Q: How can an antibody cover a mostly helical surface where hydrophobic side chains lie among charged ones that are costly to take out of water? The target is a bacterial putative death on curing protein.

Target sequence: MTTPVWINEQDVLAIHERLIFLHGGASGIRDRNLLKSALARPLNFSVYDQQSDIFLLAATYTSGILQNHPFVDGNKRTGFVIGVLFLELNGYKFIANEEDSAQAIISLAEGSLDELGFRLFIEHNSIAT

Starting Fv: VH: QVQLQESGPGLVKPSETLSLTCTVSGFSLKNYEWHWVRQAPGKGLEWLGVITGKGKTKYNTPFTSRLTISVDTSKNQFSLKLSSVTAADTAVYYCARLGIIPSDHWGQGTLVTVSS VL: EIVLTQSPDFQSVTPKEKVTITCRASQSVLIFFHWYQQKPDQSPKLLIKHIRFLDSGIPSRFSGSGSGTDFTLTINSLEAEDAATYYCQQGKNLQYTFGQGTKLEIK

In silico complex, binder last:
């Protein structure tokens, strides 16, 4: 039984502020409850869905931020970075190039790639460390 | 493969400006943090500041009045200028790519001596 | 400014011994905490990222632990090539700081 290392709200807020500094956009939280809800979803999957894995939980972090849109700006970048960070905290290195990653995130945000498809993208581009 | 290389004068007179350039090869400056770190002889590492590919900067507080970091994306370079130097600014200067998800890279370092 | 304080400043050790280096942050650095190794006349080398995860190619005798403000680097069976200076580093909010360093020498 692996116990995942979870990403908490303070980590996500710090990451978001840093990404706004790097890439621009308006700072700030649009809806803090939507942020809390997005971050609770991977924990709920791990408790109530025994078929969840690290790749699905990482995908759920990313898709939760994209779906809930809790920030004024930077939701795509924040969602992606916290998903990748979750992988790396849990024994995987993410190796996709920037172009493939950007396309996968755009596809997930537009709905042409669903969460399970994004999980497969993550698994295909992750190596155990 | 990403490579970073520091260049600039190894000797600078007191009260003058220390000027260094970091040339990045094998990777674009876009979307990354580019850092300057120094190490005085026999001392520890000291972070100086960061610049983004879009030119936003953040400096270590003691250096805010003397330090300028700039970027030239057409040459794939970023630069450091430290004004009004004294002997205390003698150090090995490193450029580095650091980040939230580490895959950091460091230059080999260049010694700058401040001496009359 | 977040101050990182390492202990000890210096340690002379026998090969095969277990070595422990600590780092204390003046405030929580969350997960933005890393360890670097620096050998004489070389650039720093990333050793451990995000508190406890070894960088690629780093031997398994190295490990990291801790949370929040208190962090530990452990070398379970010291090898001769581990003689180096070790730095903790934090990057919370793009205000990077390093610990003062811990120099390890082989007896």
């Amino acid at each position: 039984m692996t116990t995942p290392v979870w990403i908490n709200e303070q980590d996500v807020l710090a990451i978001h502020e840093r990404l706004i500094f790097l890439h621009g956009g308006a700072s700030g939280i649009r809806d803090r409850n939507l942020l809390k809800s997005a971050l609770a979803r991977p924990l709920n999957f791990s408790v109530y869905d025994q078929q969840s894995d690290i790749f699905l939980l990482a995908a759920t972090y990313t898709s939760g931020i994209l779906q809930n849109h809790p920030f004024v700006d930077g939701n795509k970048r924040t969602g992606f970075v916290i998903g990748v960070l979750f992988l790396e905290l849990n024994g995987y290195k993410f190796i996709a190039n920037e172009e493939d990653s950007a396309q996968a995130i755009i596809s997930l945000a537009e709905g042409s790639l669903d969460e399970l498809g994004f999980r497969l993208f993550i698994e295909h581009n992750s190596i155990a460390t | 493969q990403v490579q970073l290389q520091e260049s600039g004068p190894g000797l600078v007179k007191p009260s003058e400006t220390l000027s260094l350039t970091c040339t990045v090869s094998g990777f674009s400056l876009k979307n990354y943090e580019w850092h300057w770190v120094r190490q005085a002889p026999g001392k520890g590492l000291e972070w100086l500041g960061v610049i983004t590919g879009k030119g936003k900067t953040k400096y270590n507080t003691p250096f805010t009045s003397r330090l300028t970091i700039s970027v030239d994306t057409s040459k794939n370079q970023f630069s450091l200028k430290l004004s009004s130097v004294t002997a205390a600014d003698t150090a090995v200067y490193y450029c580095a790519r650091l980040g939230i998800i580490p895959s950091d890279h460091w230059g080999q370092g260049t010694l700058v001596t401040v001496s009359s | 400014e977040i101050v990182l304080t390492q202990s000890p400043d210096f340690q002379s050790v026998t090969p095969k011994e277990k070595v422990t280096i600590t780092c204390r942050a003046s405030q929580s650095v969350l997960i933005f905490f890393h360890w670097y190794q620096q050998k004489p006349d070389q650039s720093p080398k990333l050793l451990i990222k995000h508190i406890r995860f070894l960088d690629s190619g780093i031997p398994s005798r190295f490990s990291g632990s801790g949370s929040g403000t208190d962090f530990t680097l452990t070398i379970n069976s010291l090898e001769a090539e581990d003689a180096a200076t070790y730095y903790c580093q934090q990057g919370k909010n793009l205000q990077y700081t390093f610990g003062q360093g811990t120099k390890l020498e082989i007896k």

A: Every structure and binding outcome here comes from computed models of the complex, not from measurement. Numbering runs sequentially along each chain, with antibody residues marked VH or VL.

Q: VL F32 rests against target A14 and I15. Is the VL F32->D variant predicted to strengthen or weaken binding?

A: Neither; predicted binding stays about the same, so the starting design remains the parent. The aspartate forms a salt bridge to target R18, but the ring's packing and the VL G91 backbone hydrogen bond to that arginine disappear. Gains and losses may cancel.

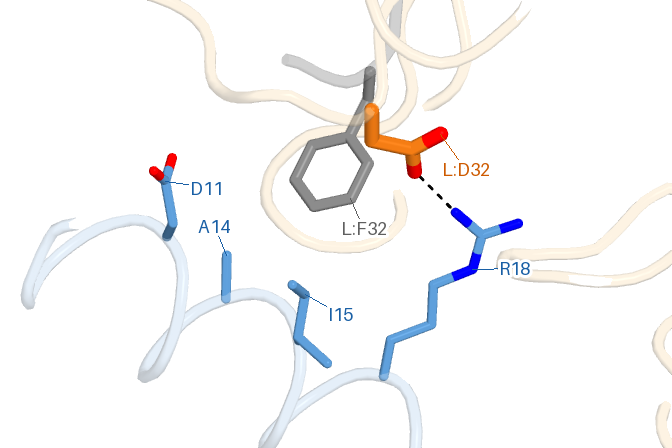
VL F32->D beside target D11, A14, I15 and R18, with the old side chain gray, the new one orange and target residues blue. These views use one predicted model apiece and draw its polar contacts as dashes; the discussion ignores those that don't recur across predictions.

Q: VH T52 touches target F21 and L22. After VH T52->R, how well does the antibody bind?

A: Probably far less well, and threonine stays. No reliable pose emerges, so it is only an inference that a long, charged side chain fits badly against these hydrophobic residues.

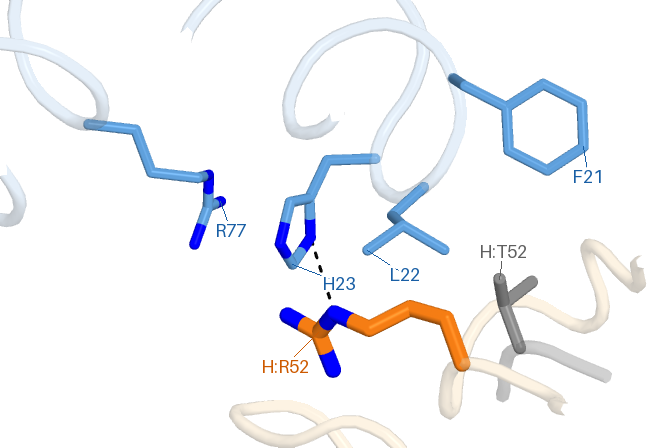
VH T52->R with target F21, L22, H23 and R77.

Q: VL L94 lies against target R18 and F21. Does VL L94->I weaken the interaction?

A: No, the modelled interaction tightens, and this becomes the parent. Isoleucine keeps the same partners, while VH V50 now reaches target F21. Branching nearer the backbone may improve the fit around that ring.

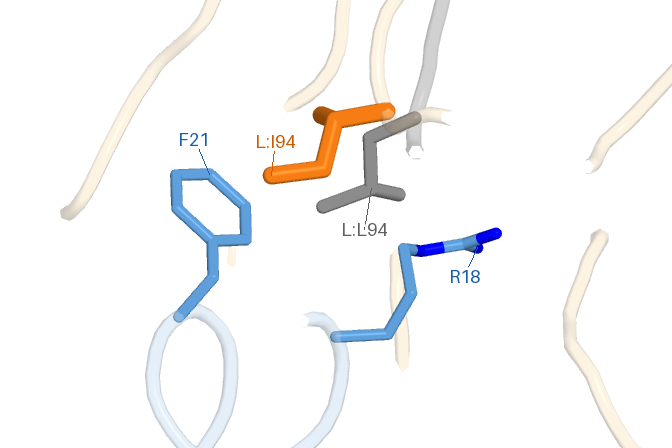
VL L94->I with target R18 and F21.

Q: What's VH T52->L likely to do, given the threonine's contact with target F21 and L22?

A: Likely nothing to binding, so the parent stands. Leucine meets target L22 and H23, and a hydrogen bond to the target backbone is lost at VH K54 but gained at VH K56. A moderately larger, uncharged residue seems tolerable here.

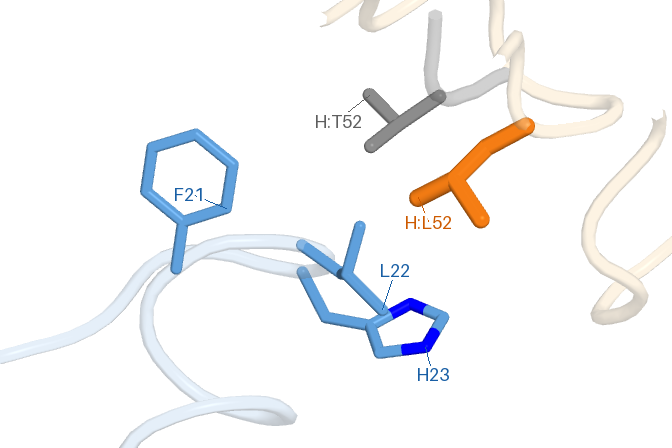
VH T52->L with target F21, L22 and H23.

Q: VH K56 leans on target F21. Would VH K56->N tighten or loosen the grip?

A: Neither, likely, and lysine stays. Asparagine still touches target F21 and adds a hydrogen bond to its backbone, which may merely replace bonding to water.

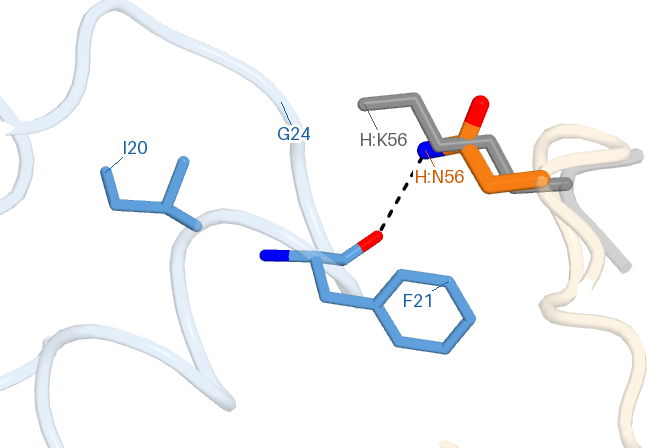
VH K56->N with target I20, F21 and G24.

Q: VH F27 has no lasting contact with the target. Is VH F27->L predicted to strengthen or weaken binding?

A: Predicted binding hardly moves, and the parent is unchanged. Leucine makes no persistent contact either, which probably explains the indifference despite shifts in nearby packing.

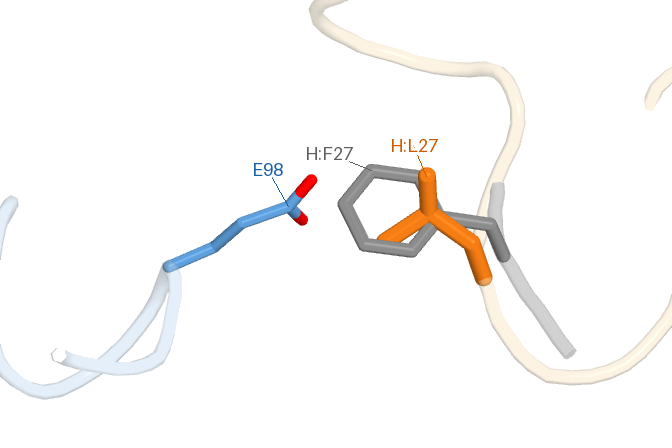
VH F27->L with target E98.

Q: VH E33 forms a salt bridge with target R18, and VH V50 touches target F21. How well does the VH E33->V/V50->L variant bind?

A: Probably much less well than the parent, so it is dropped. The complex cannot be placed with confidence. Losing the salt bridge is a plausible cause, but the effects of the two replacements cannot be separated.

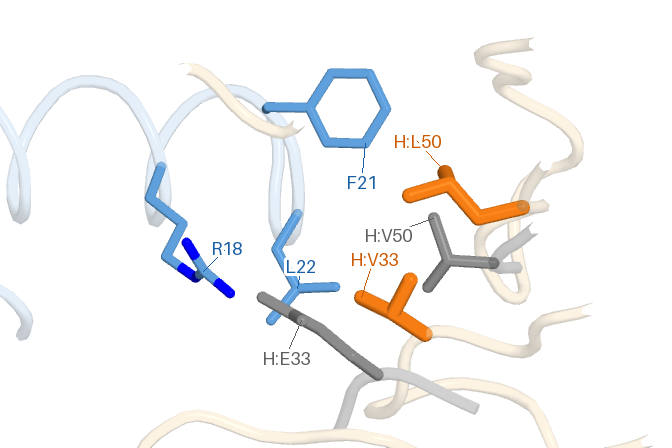
VH E33->V/V50->L with target R18, F21 and L22.

Q: VH I101 sits against target V84. Does VH I101->P weaken the interaction?

A: Yes, in the prediction it does, and proline is not kept. It makes no consistent target contact, and neighbouring VH I100 loses target L19. Proline probably lacks the reach and may also reshape the loop.

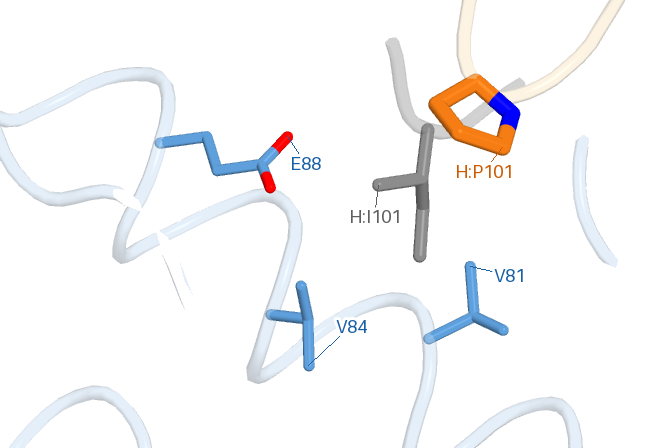
VH I101->P with target V81, V84 and E88.

Q: What's VH E33->W likely to do on its own, where the glutamate pairs with target R18?

A: Likely diminish binding greatly, so glutamate stays. The models give no dependable arrangement to inspect. Tryptophan removes the charge and adds bulk, and either could be responsible.

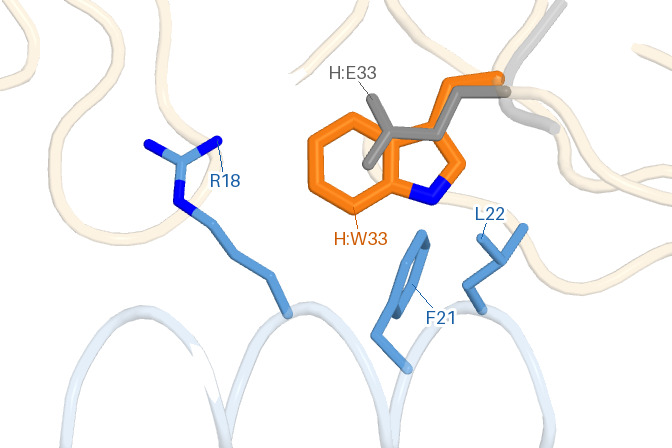
VH E33->W with target R18, F21 and L22.

Q: VL K92 only grazes target R18, while VL I94 contacts target R18 and F21. Would VL K92->F/I94->T tighten or loosen the grip?

A: Loosen it, by prediction, and neither replacement is kept. Phenylalanine reaches target A14, and threonine retains the isoleucine's partners. The contacts do not explain the decline or show which replacement causes it.

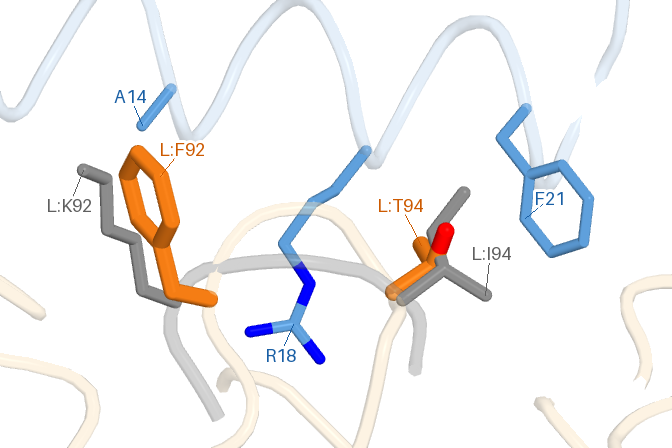
VL K92->F/I94->T with target A14, R18 and F21.

Q: Is VH I101->A, changing the residue that meets target V84, predicted to strengthen or weaken binding?

A: Predicted to weaken it, so the parent stands. Alanine has no stable hold on the target, and VL F53 shifts from target L89 to T129. Together with the proline result, this suggests that the position needs hydrophobic reach.

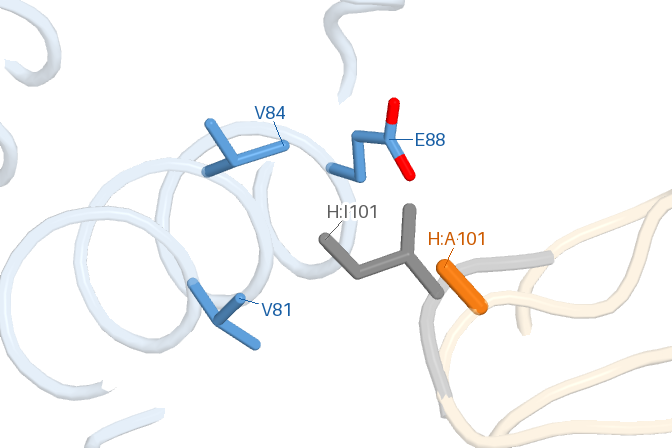
VH I101->A with target V81, V84 and E88.

Q: In the parent, VH I100 nestles against target R18 and L19. After VH I100->W, how well does it bind?

A: Probably about as well as before, and isoleucine stays. Tryptophan touches target I15, R18 and V81 but gives up L19. There seems to be room for a large ring, without a net benefit.

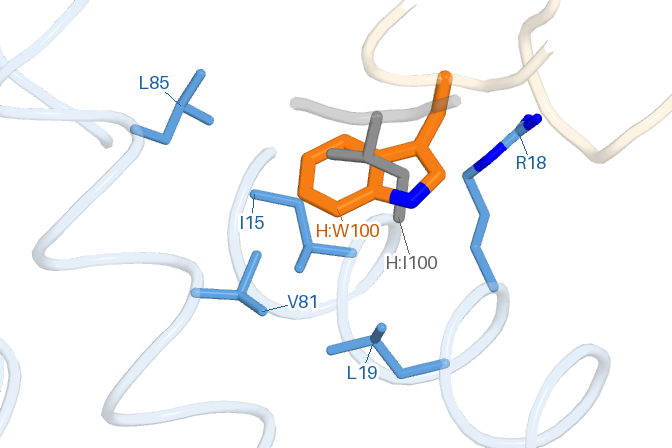
VH I100->W with target I15, R18, L19, V81 and L85.

Q: VH E33->T/V50->I alters the salt bridge partner of target R18 and a residue touching target F21. Does it weaken the interaction?

A: Yes, the predicted loss is large, and the variant is discarded. It yields no trustworthy pose. This pair cannot isolate a cause, but every variant lacking VH E33 fares very poorly, which points toward the acid.

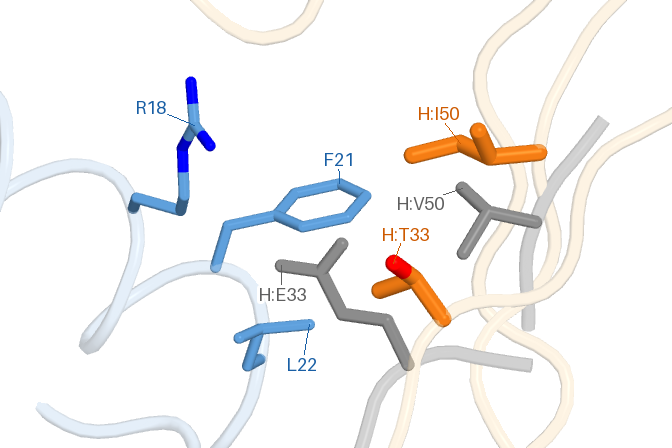
VH E33->T/V50->I with target R18, F21 and L22.

Q: VL Y96 lies against target R18 and hydrogen bonds to it. What's VL Y96->D likely to do to binding?

A: Likely enhance it, and it joins VL L94->I in the parent. Aspartate makes a salt bridge to target R18, plausibly complementing VH E33 around the positive charge. VL I94 loses touch with that arginine, while VH I101 gains target L85 and VL F32 gains target D11.

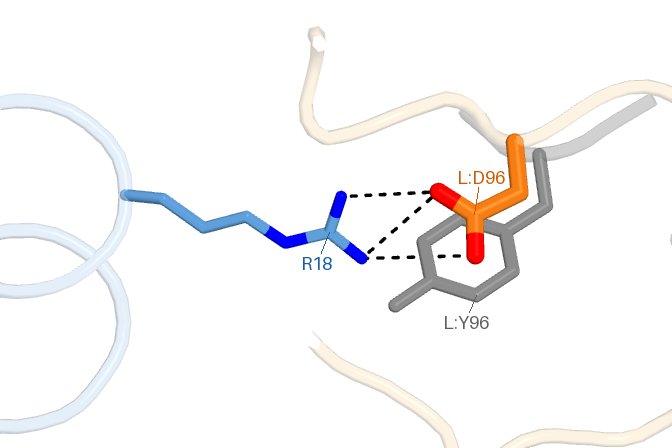
VL Y96->D with target R18.

Q: VH I101 now touches target V84 and L85, and the VL N93 backbone hydrogen bonds to target R18. Would VH I101->L/VL N93->T tighten or loosen the grip?

A: It is expected to tighten, and both replacements enter the parent. Leucine keeps target L85 but not V84, and threonine preserves the backbone bond. These contacts leave the gain unexplained, and neither replacement can take the credit alone.

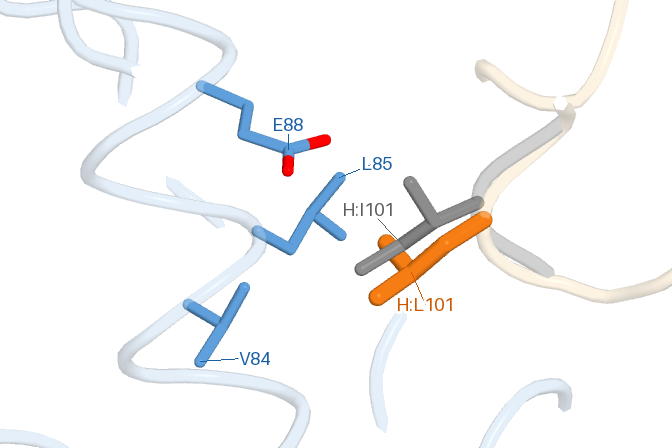
VH I101->L with target V84, L85 and E88.

Q: VL D96 is salt-bridged to target R18. Is VL D96->H predicted to strengthen or weaken binding?

A: Predicted to weaken it, so aspartate stays. Histidine offers a hydrogen bond in place of the salt bridge, the VL T93 backbone bond disappears, and VH I100 loses target I15. Since tyrosine and histidine both trail aspartate, negative charge probably matters here.

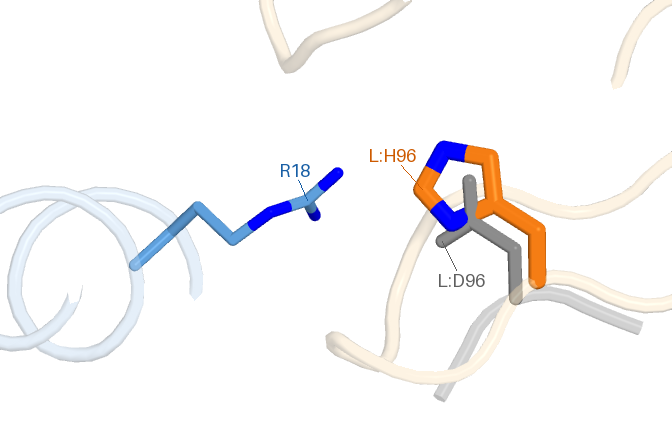
VL D96->H with target R18.

Q: VH K56 touches target F21, and VL I31 touches target D11 and L85. After VH K56->R/VL I31->L, how well does the antibody bind?

A: Probably about as well as the parent, which is retained. Arginine keeps the packing and adds hydrogen bonds to the backbone of target F21 and L22, while leucine keeps target D11 but loses L85. The effects may offset each other, or both may be small.

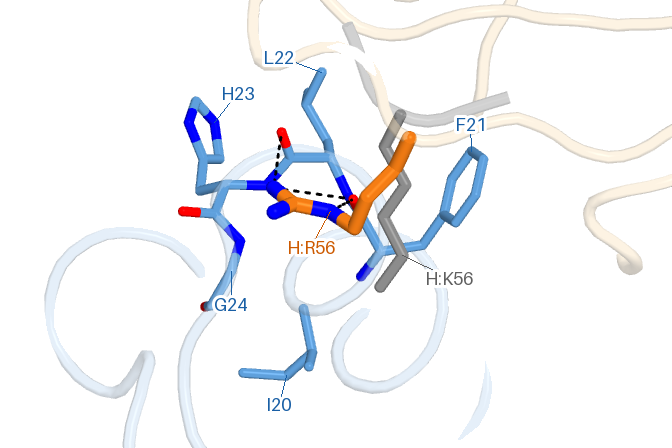
VH K56->R with target I20, F21, L22, H23 and G24.

Q: Which design comes out best overall?

A: The one carrying VH I101->L/VL N93->T/VL L94->I/VL Y96->D. It is predicted to bind far better than the start, with a confidently modelled interface.

Final sequence: VH: QVQLQESGPGLVKPSETLSLTCTVSGFSLKNYEWHWVRQAPGKGLEWLGVITGKGKTKYNTPFTSRLTISVDTSKNQFSLKLSSVTAADTAVYYCARLGILPSDHWGQGTLVTVSS VL: EIVLTQSPDFQSVTPKEKVTITCRASQSVLIFFHWYQQKPDQSPKLLIKHIRFLDSGIPSRFSGSGSGTDFTLTINSLEAEDAATYYCQQGKTIQDTFGQGTKLEIK

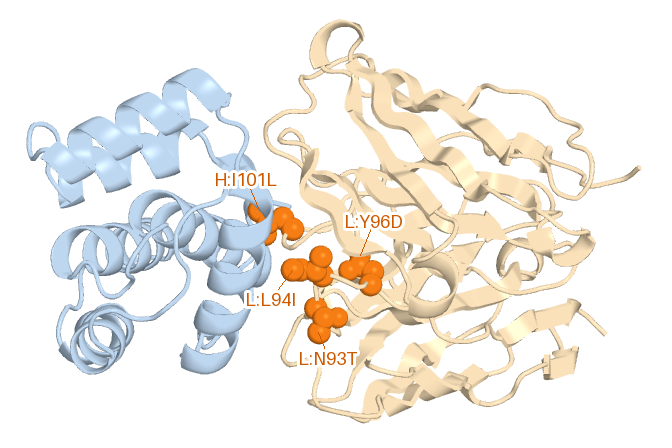
The whole final complex, with the target pale blue, the binder pale orange and side chains that differ from the start as orange spheres.

Q: What does this target want from a binder?

A: The predictions favor surrounding target R18 with acids at VH 33 and VL 96, supported by backbone hydrogen bonds from VL G91 and T93. Placement appears to matter, since an acid at VL 32 reaches the same arginine but sacrifices packing for no net gain.

Around that charged center, they favor hydrophobic contact: isoleucine at VL 94 against target F21, a substantial nonpolar residue at VH 100 near target I15, and an aliphatic side chain at VH 101 long enough to reach target L85. Leucine there is supported only alongside VL T93.

They argue against replacing VH E33, putting arginine at VH 52, using alanine or proline at VH 101, or exchanging the VL 96 acid for histidine. Extra hydrogen bonds from VH 56 to the target backbone bring no evident predicted advantage.